# Reading a minibinder's interface with a MarR family regulator

The target, a DNA-binding MarR family transcriptional regulator from Actinomycetes: MTTRAKAEERSVTGLDDRGGSPLRARTAYRLIKVGELMMRIAETALAPLGIRPRHFNVLATLAADATLSQQEVSRTLGIDPNVMVGLIDDLEKLGLARRERNPEDRRRHVIVLTDAGQDLLREGYRRVAKAEAQIFAPLSEAERATLDSATETLLGGYEGQPLC

The starting design, an 87-residue minibinder: ESILEEFFEKLKNAEDADSLFDLFFDVLREARKRGIPSSEIIKFERKFFSLWDRYDEAEDRGDEEEMKKIIEKMKQAIEELIKELLQ

Co-folded model of the target and the binder:
């Protein structure tokens, strides 16, 4: 009884709210919590494709920017180079990307998206978009437009500063 | 410019959203290769992905007339980016 009541209490609150931090009154705190929710939803949406959000971000980066080395992808995404080695290895094992010699400098390698990687990118964009729409569903159209504009303004204000 | 001629030919012949998605990324890659900064590209990305999401919604409800309208808008959005490469 007691254990079941505790589980039901957590389920009712939805966000594992332990009575709430006083910081919940601050917009920055709530932005962090929404960001954590977004990451969880992205993990769930991408899991059936056999990848995680970091893999998807690498694929999207490779799709949008030709002839990147592994180091350039690491810098673009702010990911530790040793972690990036593993991400690229995973993508190669899945047939979604491969390493090739740079045709302009054979001493260097670039990471190339495969046709399968492009197909998965399209499906991943669909899945992530549907998951995001569920989170945004409580917002009015005006609130969504304001959120879209405000987040763009905030990120634009910090352009040129690393977001690790 | 043979790559830009190839883009326009693919744009003219594209009849579905998947082909336009792939073409948009091809054009994005060329734009970045030419040094167009991300701050200038983002408006094209926002426009295209908004249309992509709307197309998916129209497809889910079987609204073929809206799907056709969105295809034409996607073509226009991609064409605008290709024209930036001409400059």
């Amino acid at each position: 009884m007691t254990t079941r009541a505790k589980a039901e209490e957590r389920s009712v609150t939805g966000l594992d709210d332990r009575g709430g931090s006083p910081l919940r009154a601050r917009t920055a705190y709530r932005l962090i919590k929404v960001g954590e929710l977004m990451m969880r939803i992205a993990e769930t949406a991408l899991a059936p494709l056999g990848i995680r959000p970091r893999h998807f971000n690498v694929l999207a980066t490779l799709a949008a920017d030709a002839t990147l080395s592994q180091q350039e992808v690491s810098r673009t995404l702010g990911i530790d180079p040793n972690v990036m080695v593993g991400l690229i290895d995973d993508l190669e094992k899945l047939g979604l990307a491969r390493r090739e010699r740079n045709p302009e400098d054979r001493r260097r390698h670039v990471i190339v998206l495969t046709d399968a990687g492009q197909d998965l990118l399209r499906e991943g964009y669909r899945r992530v978009a549907k998951a995001e729409a569920q989170i945004f569903a409580p917002l009015s159209e005006a609130e969504r437009a304001t959120l879209d504009s405000a987040t763009e303004t905030l990120l634009g204000g910090y352009e040129g500063q690393p977001l690790c | 410019e043979s790559i830009l001629e190839e883009f326009f030919e693919k744009l003219k012949n594209a009849e579905d959203a998947d082909s336009l998605f792939d073409l948009f990324f091809d054009v994005l890659r060329e734009a970045r290769k030419r040094g167009i900064p991300s701050s200038e590209i983002i408006k094209f990305e926002r426009k295209f992905f908004s249309l992509w999401d709307r197309y998916d919604e129209a497809e889910d409800r079987g609204d073929e007339e809206e799907m056709k309208k969105i295809i034409e808008k996607m073509k226009q959005a991609i064409e605008e980016l290709i024209k930036e490469l001409l400059q």

The site comprised a helix end and loop at target A63 to A66, a helical face running from Q118 to A133, and outlying residues such as E152. The binder met it with its second and third helices. All structures and outcomes here were computed, and none was tested by experiment.

Each step was compared with the baseline, the best design up to that point. Substituted residues always belong to the binder.

## The edge near A129 and the A63 loop

The first step combined F8R and D53H. F8 had no lasting target contact, and D53 grazed target A129. With both in place, the binder was predicted to bind about as well, and the baseline stood. H53 packed against A129, while R8 stayed out of contact. That added packing brought no evident net benefit.

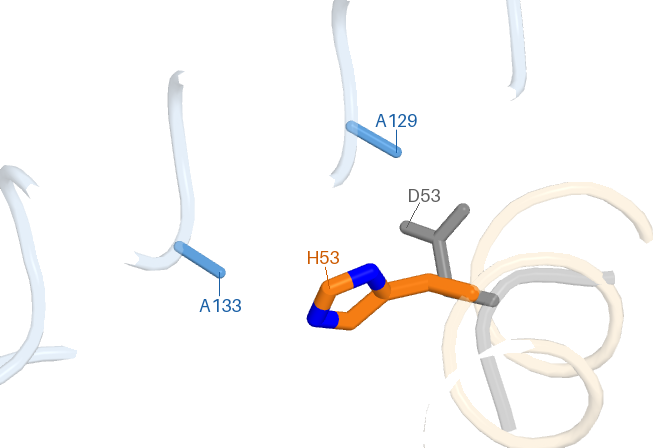
D53H near target A129 and A133, with the old side chain gray, the new one orange and target residues blue. Only one of the repeated predictions is pictured each time, with dashes for its possible hydrogen bonds; the description keeps to bonds found in a majority of the models.

Next came L28N and R29P. L28 brushed target A64, while R29 lay along A63 to A66 and hydrogen-bonded to the A63 backbone. Predicted binding dropped sharply, and no reliable pose emerged. Proline lacks a backbone amide hydrogen and may have distorted helix 2, although the polar N28 could also have contributed.

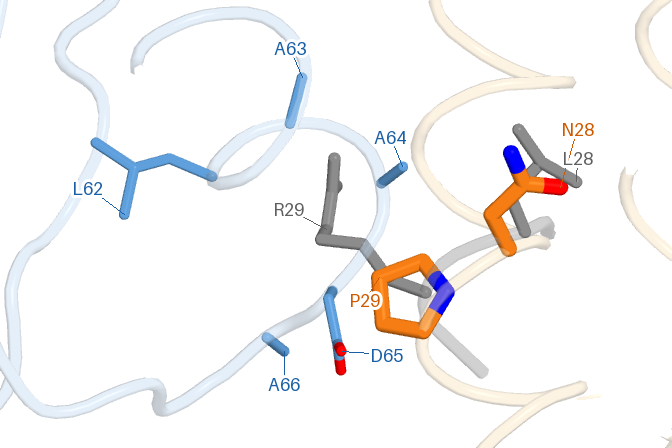
R29P and L28N laid onto the earlier pose, beside target L62 to A66.

R29Q and D53P then changed the same loop-binding arginine and the aspartate near target A129. The computed result was rough parity, so the baseline stayed. The pose shifted: Q29 only skimmed target A63, Q118 and L121, and P53 packed on A133 and Q134. Binder D18 lost target R122, while F25 gained it. Fresh contacts apparently offset lost ones, so R29 was not indispensable.

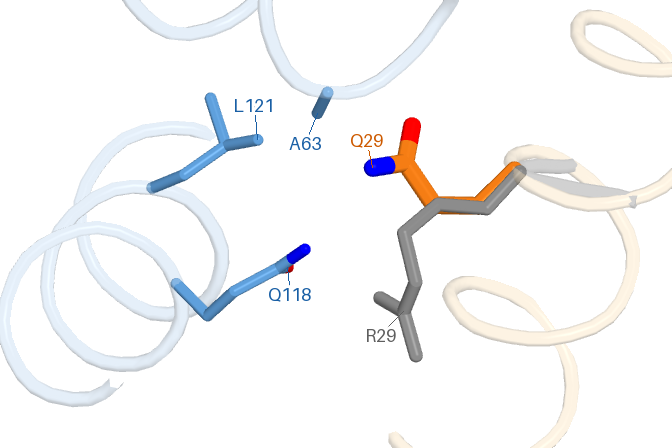
R29Q near target A63, Q118 and L121, with the old binder laid onto the new pose.

## The Q118 to K130 face and its flanks

F21L and D22L altered adjacent residues. F21 rested on target L121, R122 and Y125, while D22 hydrogen-bonded to Q118 and formed a salt bridge with R122. The pair was predicted to weaken binding greatly, and the complex could not be modelled with confidence. Losing an aromatic face, a complementary charge or both could explain this.

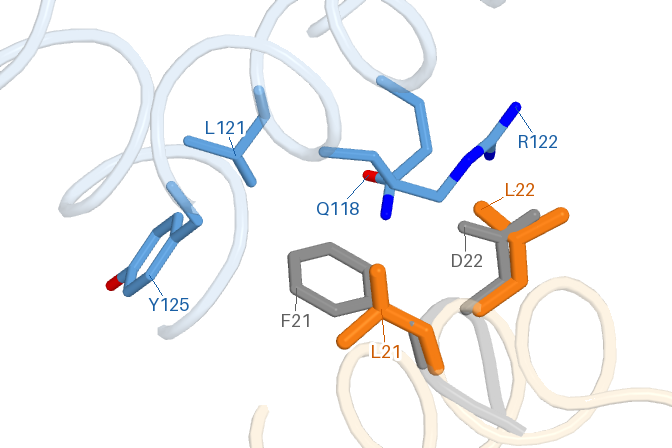
F21L and D22L laid onto the earlier pose, with target Q118, L121, R122 and Y125.

R32L and D60L changed opposite ends of the interface. R32 had contacted target D65 and hydrogen-bonded to the A64 backbone, and D60 had paired with target K130. Modelled recognition was far poorer, with no dependable pose. Leucine supplies neither charge nor side-chain hydrogen bonds, so it probably suited one or both polar sites badly.

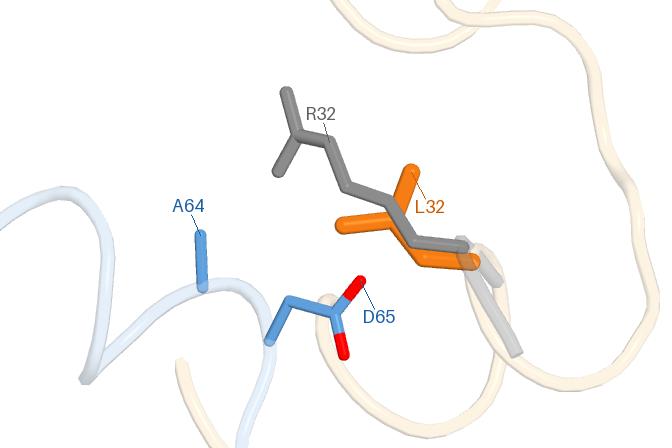
R32L beside target A64 and D65.

The following step joined W52F to D53H. W52 had packed on target R126, and D53 had lightly touched A129. The prediction was an improvement, and this became the baseline. F52 kept the R126 contact and H53 packed on A129, while binder R29 let go of target D65. Since D53H had appeared in a neutral pair, the smaller ring at 52 may have mattered more, but neither substitution was tested alone.

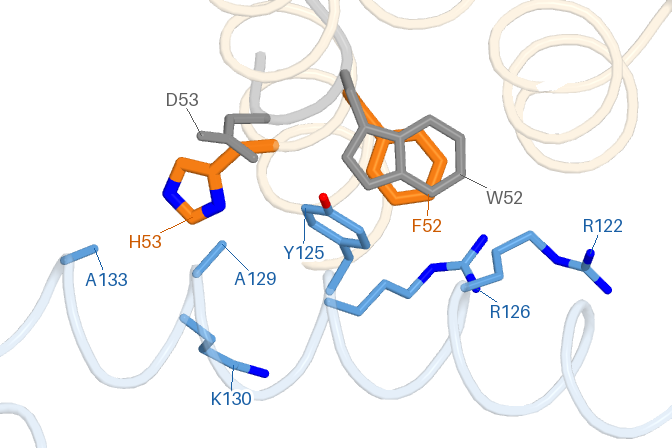
W52F and D53H among target R122, Y125, R126, A129, K130 and A133.

D22N and L28A changed the aspartate that engaged target Q118 and R122 and the leucine at the edge of A64. With these in place, the binder was expected to bind less well, and both were discarded. N22 hydrogen-bonded to Q118 and R122 but could not form a salt bridge, and A28 still grazed A64. The missing charge was a plausible cause, as was reduced bulk at 28.

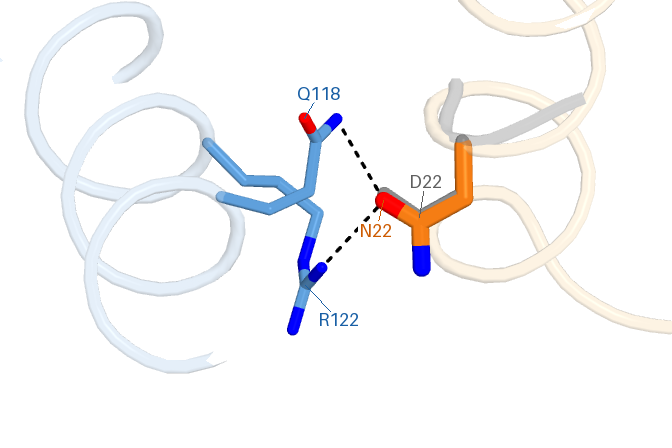
D22N with target Q118 and R122.

## Around D65 and Y125

S38M and F49L both fell in helix 3. S38 had no persistent target contact, and F49 packed on target Y125. Predicted binding rose, and both joined W52F and D53H in the baseline. M38 reached target D65, and L49 retained Y125.

Nearby, binder L28 settled onto A64, and R32 gained a salt bridge with D65 and packing on A66. Binder F25 lost L121, and R29 lost A64 and A66. Methionine's reach, leucine's smaller size or both may have let the loop sit better.

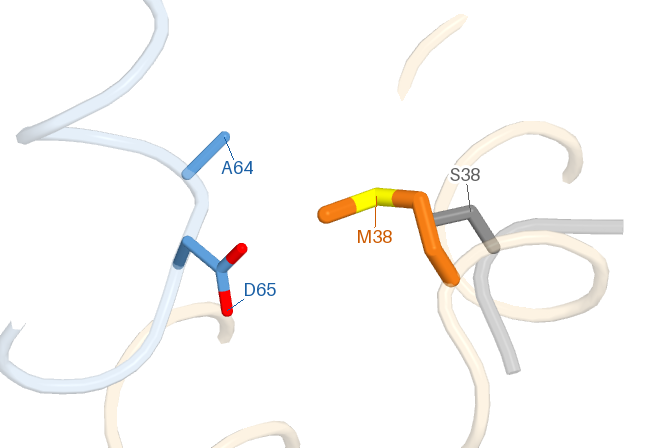
S38M beside target A64 and D65.

F21M and S39N replaced the ring lying on target L121, R122 and Y125 and a serine that brushed E159. The computed result was a large loss, without a trustworthy pose. Given how little S39 touched, suspicion fell on M21, which is hydrophobic but lacks a rigid, flat face.

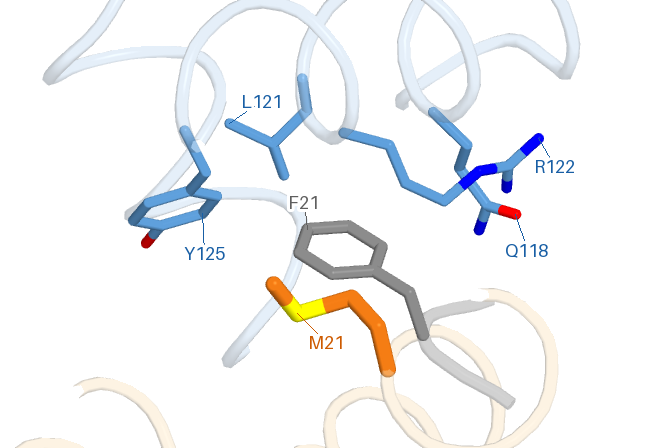
F21M with target Q118, L121, R122 and Y125.

## The periphery and the helix 2 face

R54K and R61A changed arginines that had no sustained contact with the target. They were predicted to leave binding essentially unchanged and were not kept. K54 and A61 made no lasting contacts either, as expected of positions outside the interface.

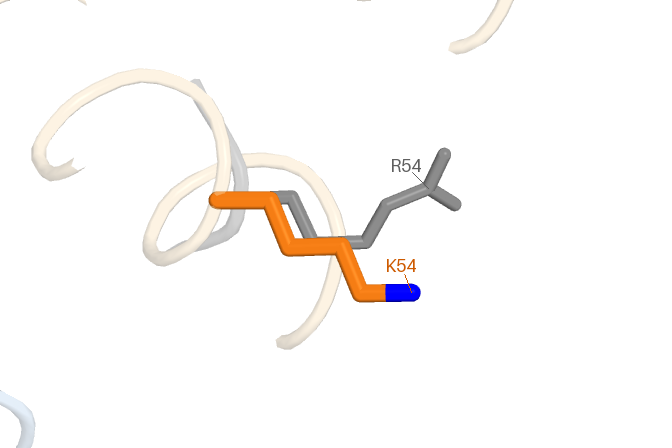
R54K, with no target residue close enough to be drawn.

In the next step, D18E lengthened the acid that paired with target R122 and R126, and R29H replaced the arginine bonded to the A63 backbone. Modelled recognition was much poorer, and no convincing pose was found. Glutamate may have misplaced the charge, or histidine's ring may have fitted badly where flexible glutamine had been tolerated.

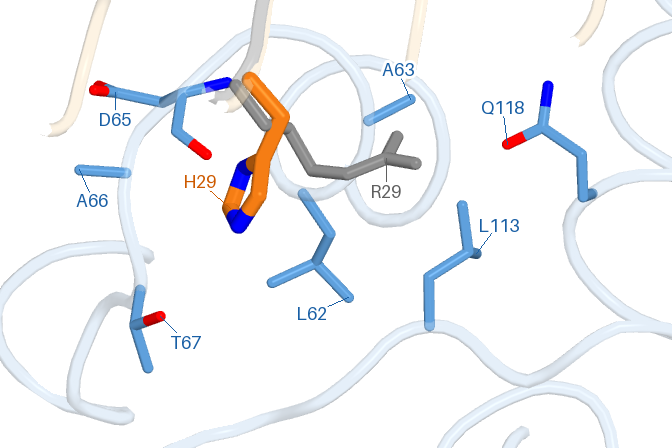
R29H laid onto the earlier pose, near target residues including A63, D65, A66 and Q118.

I41L and E45M changed a residue skimming target A64 and one hydrogen-bonded to target Y125. The prediction showed no real change, so the baseline held. Neither new side chain kept a steady contact, and binder R32 lost its packing on A66. The hydrogen bond to Y125 therefore seemed dispensable.

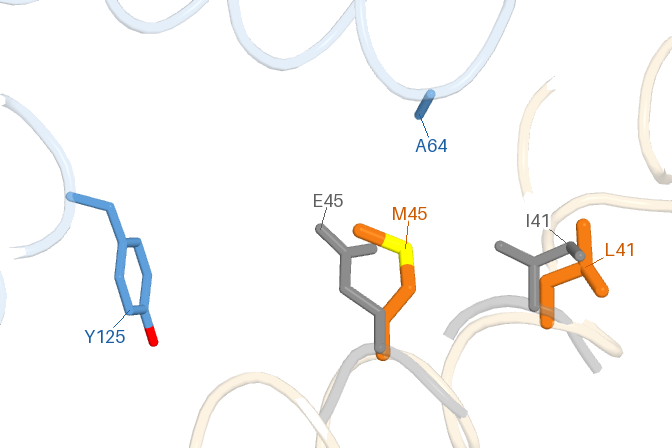
E45M and I41L near target A64 and Y125.

F21N and K33P replaced the ring against target L121, R122 and Y125 and a lysine resting on A66. With them in place, the binder was expected to bind far more weakly, and its placement became uncertain. A small polar amide would cover the ring's patch poorly, and proline could have disturbed the end of helix 2.

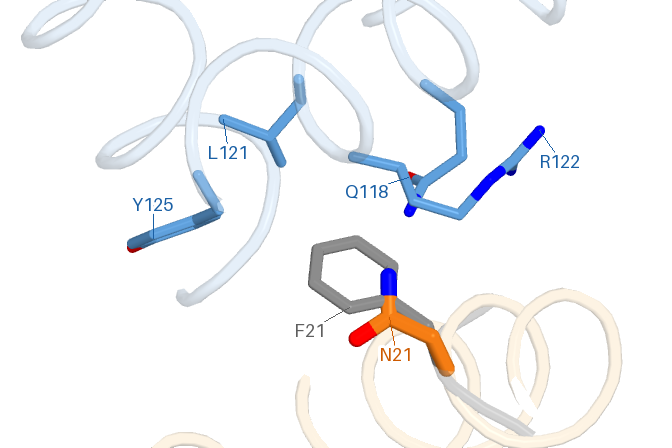
F21N laid onto the earlier pose, with target Q118, L121, R122 and Y125.

F25V and M38Y followed. F25 had packed on target A63 and A64, and M38 on D65. Predicted binding fell, and the pair was set aside. V25 touched A63 and Q118 but no longer A64, Y38 made no steady contact, and binder R32 lost A66. Valine was probably too short, or tyrosine too rigid, to preserve the fit around the loop.

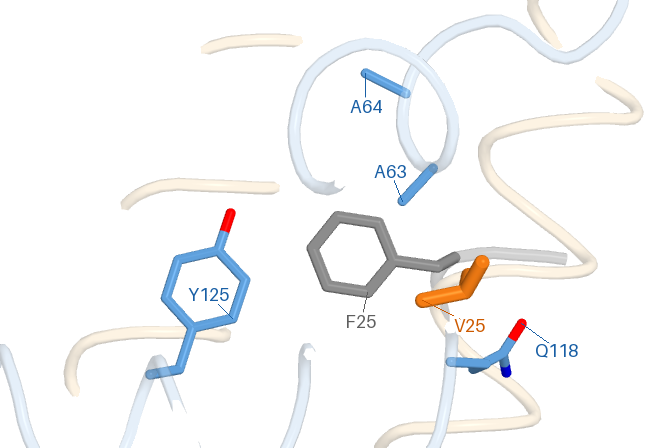
F25V with target A63, A64, Q118 and Y125.

## The R122 to K130 stretch and the D65 loop

F21E put a charge where the ring had met target L121, R122 and Y125, and D60E lengthened the partner of target K130. The computed result was a heavy loss, with no credible pose. Despite the nearby arginines, this patch seemed to need nonpolar cover more than another acid, though the longer E60 might have shared the blame.

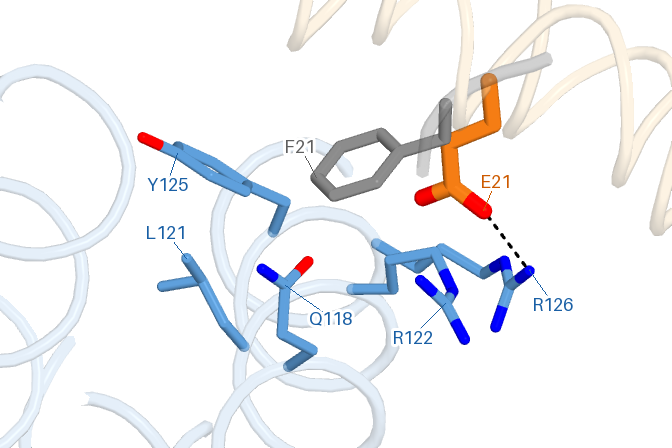
F21E with target Q118, L121, R122, Y125 and R126.

F21Y added a hydroxyl to that same ring, and L49I moved the branch point of the leucine packed on target Y125. They were predicted to weaken binding greatly. Y21 kept R122 and Y125 but lost L121, while I49 still met Y125. Binder F25 lost A64 and R32 lost A66, although R29 gained A66 and a hydrogen bond to Q118. The hydroxyl or the beta branch may have upset a close fit.

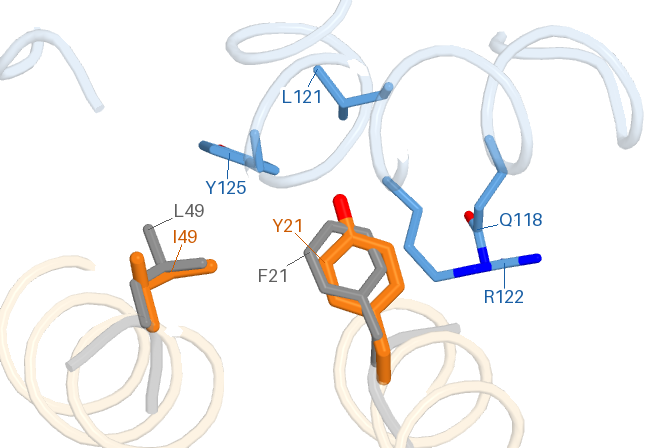
F21Y and L49I with target Q118, L121, R122 and Y125.

R32K and F52Y changed the arginine engaging target D65 and A66 and the ring packed on R122 and R126. Modelled recognition was far poorer. K32 kept the D65 salt bridge and bonded to the A64 backbone, and Y52 hydrogen-bonded to R126 but left R122. Binder R29 spread along the loop, while M38 lost D65 and D56 lost its salt bridge with R126. Those losses may have mattered, but the contacts did not clearly explain so large a drop.

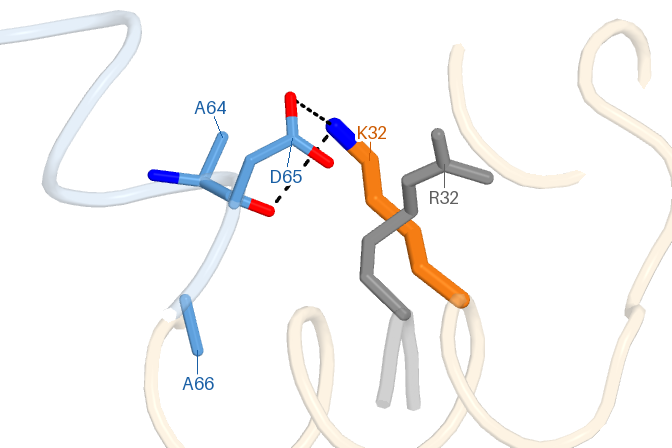
R32K beside target A64, D65 and A66.

## What this target wants

The best design carried S38M, F49L, W52F and D53H. It had a confidently modelled interface and was predicted to bind far better than the start.

Its sequence: ESILEEFFEKLKNAEDADSLFDLFFDVLREARKRGIPMSEIIKFERKFLSLFHRYDEAEDRGDEEEMKKIIEKMKQAIEELIKELLQ

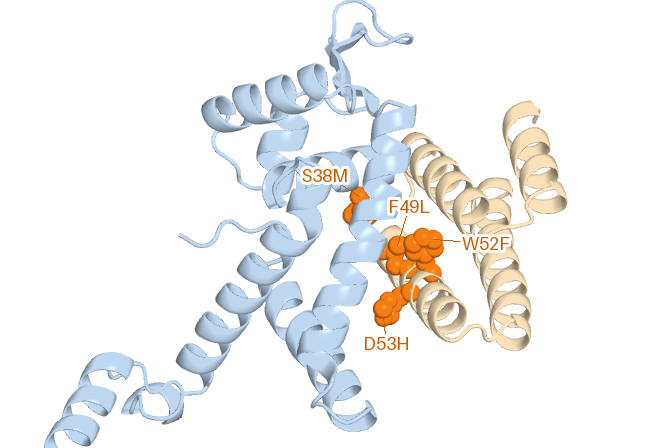
The final complex, with the target pale blue, the binder pale orange and side chains that differ from the start as orange spheres.

The predictions favor phenylalanine at binder position 21, against target L121, R122 and Y125. Every variant that replaced it fared far worse, although each carried a second substitution. They also favor moderate nonpolar side chains nearby, with L49 on target Y125 and F52 on R122 and R126, and H53 alongside at A129.

The target's basic face appears to want acids: binder D18, D22, D56 and D60, facing R122, R126 and K130. At the A63 to A66 loop, the favored arrangement has binder F25 and L28 covering the alanines, R32 pairing with D65, flexible M38 packing beside it and R29 bonding to the backbone. Binder R46 paired with target E152 but was never varied, while positions 8, 41, 45, 54 and 61 looked tolerant.

The predictions argue against proline in helix 2, removing interface charges, shrinking F25 and adding hydroxyls to the rings at 21 and 52. Because substitutions came in pairs, these are inferences about individual positions. They do suggest that even a conservative swap, or one that adds a hydrogen bond, should be judged by what happens to the whole interface.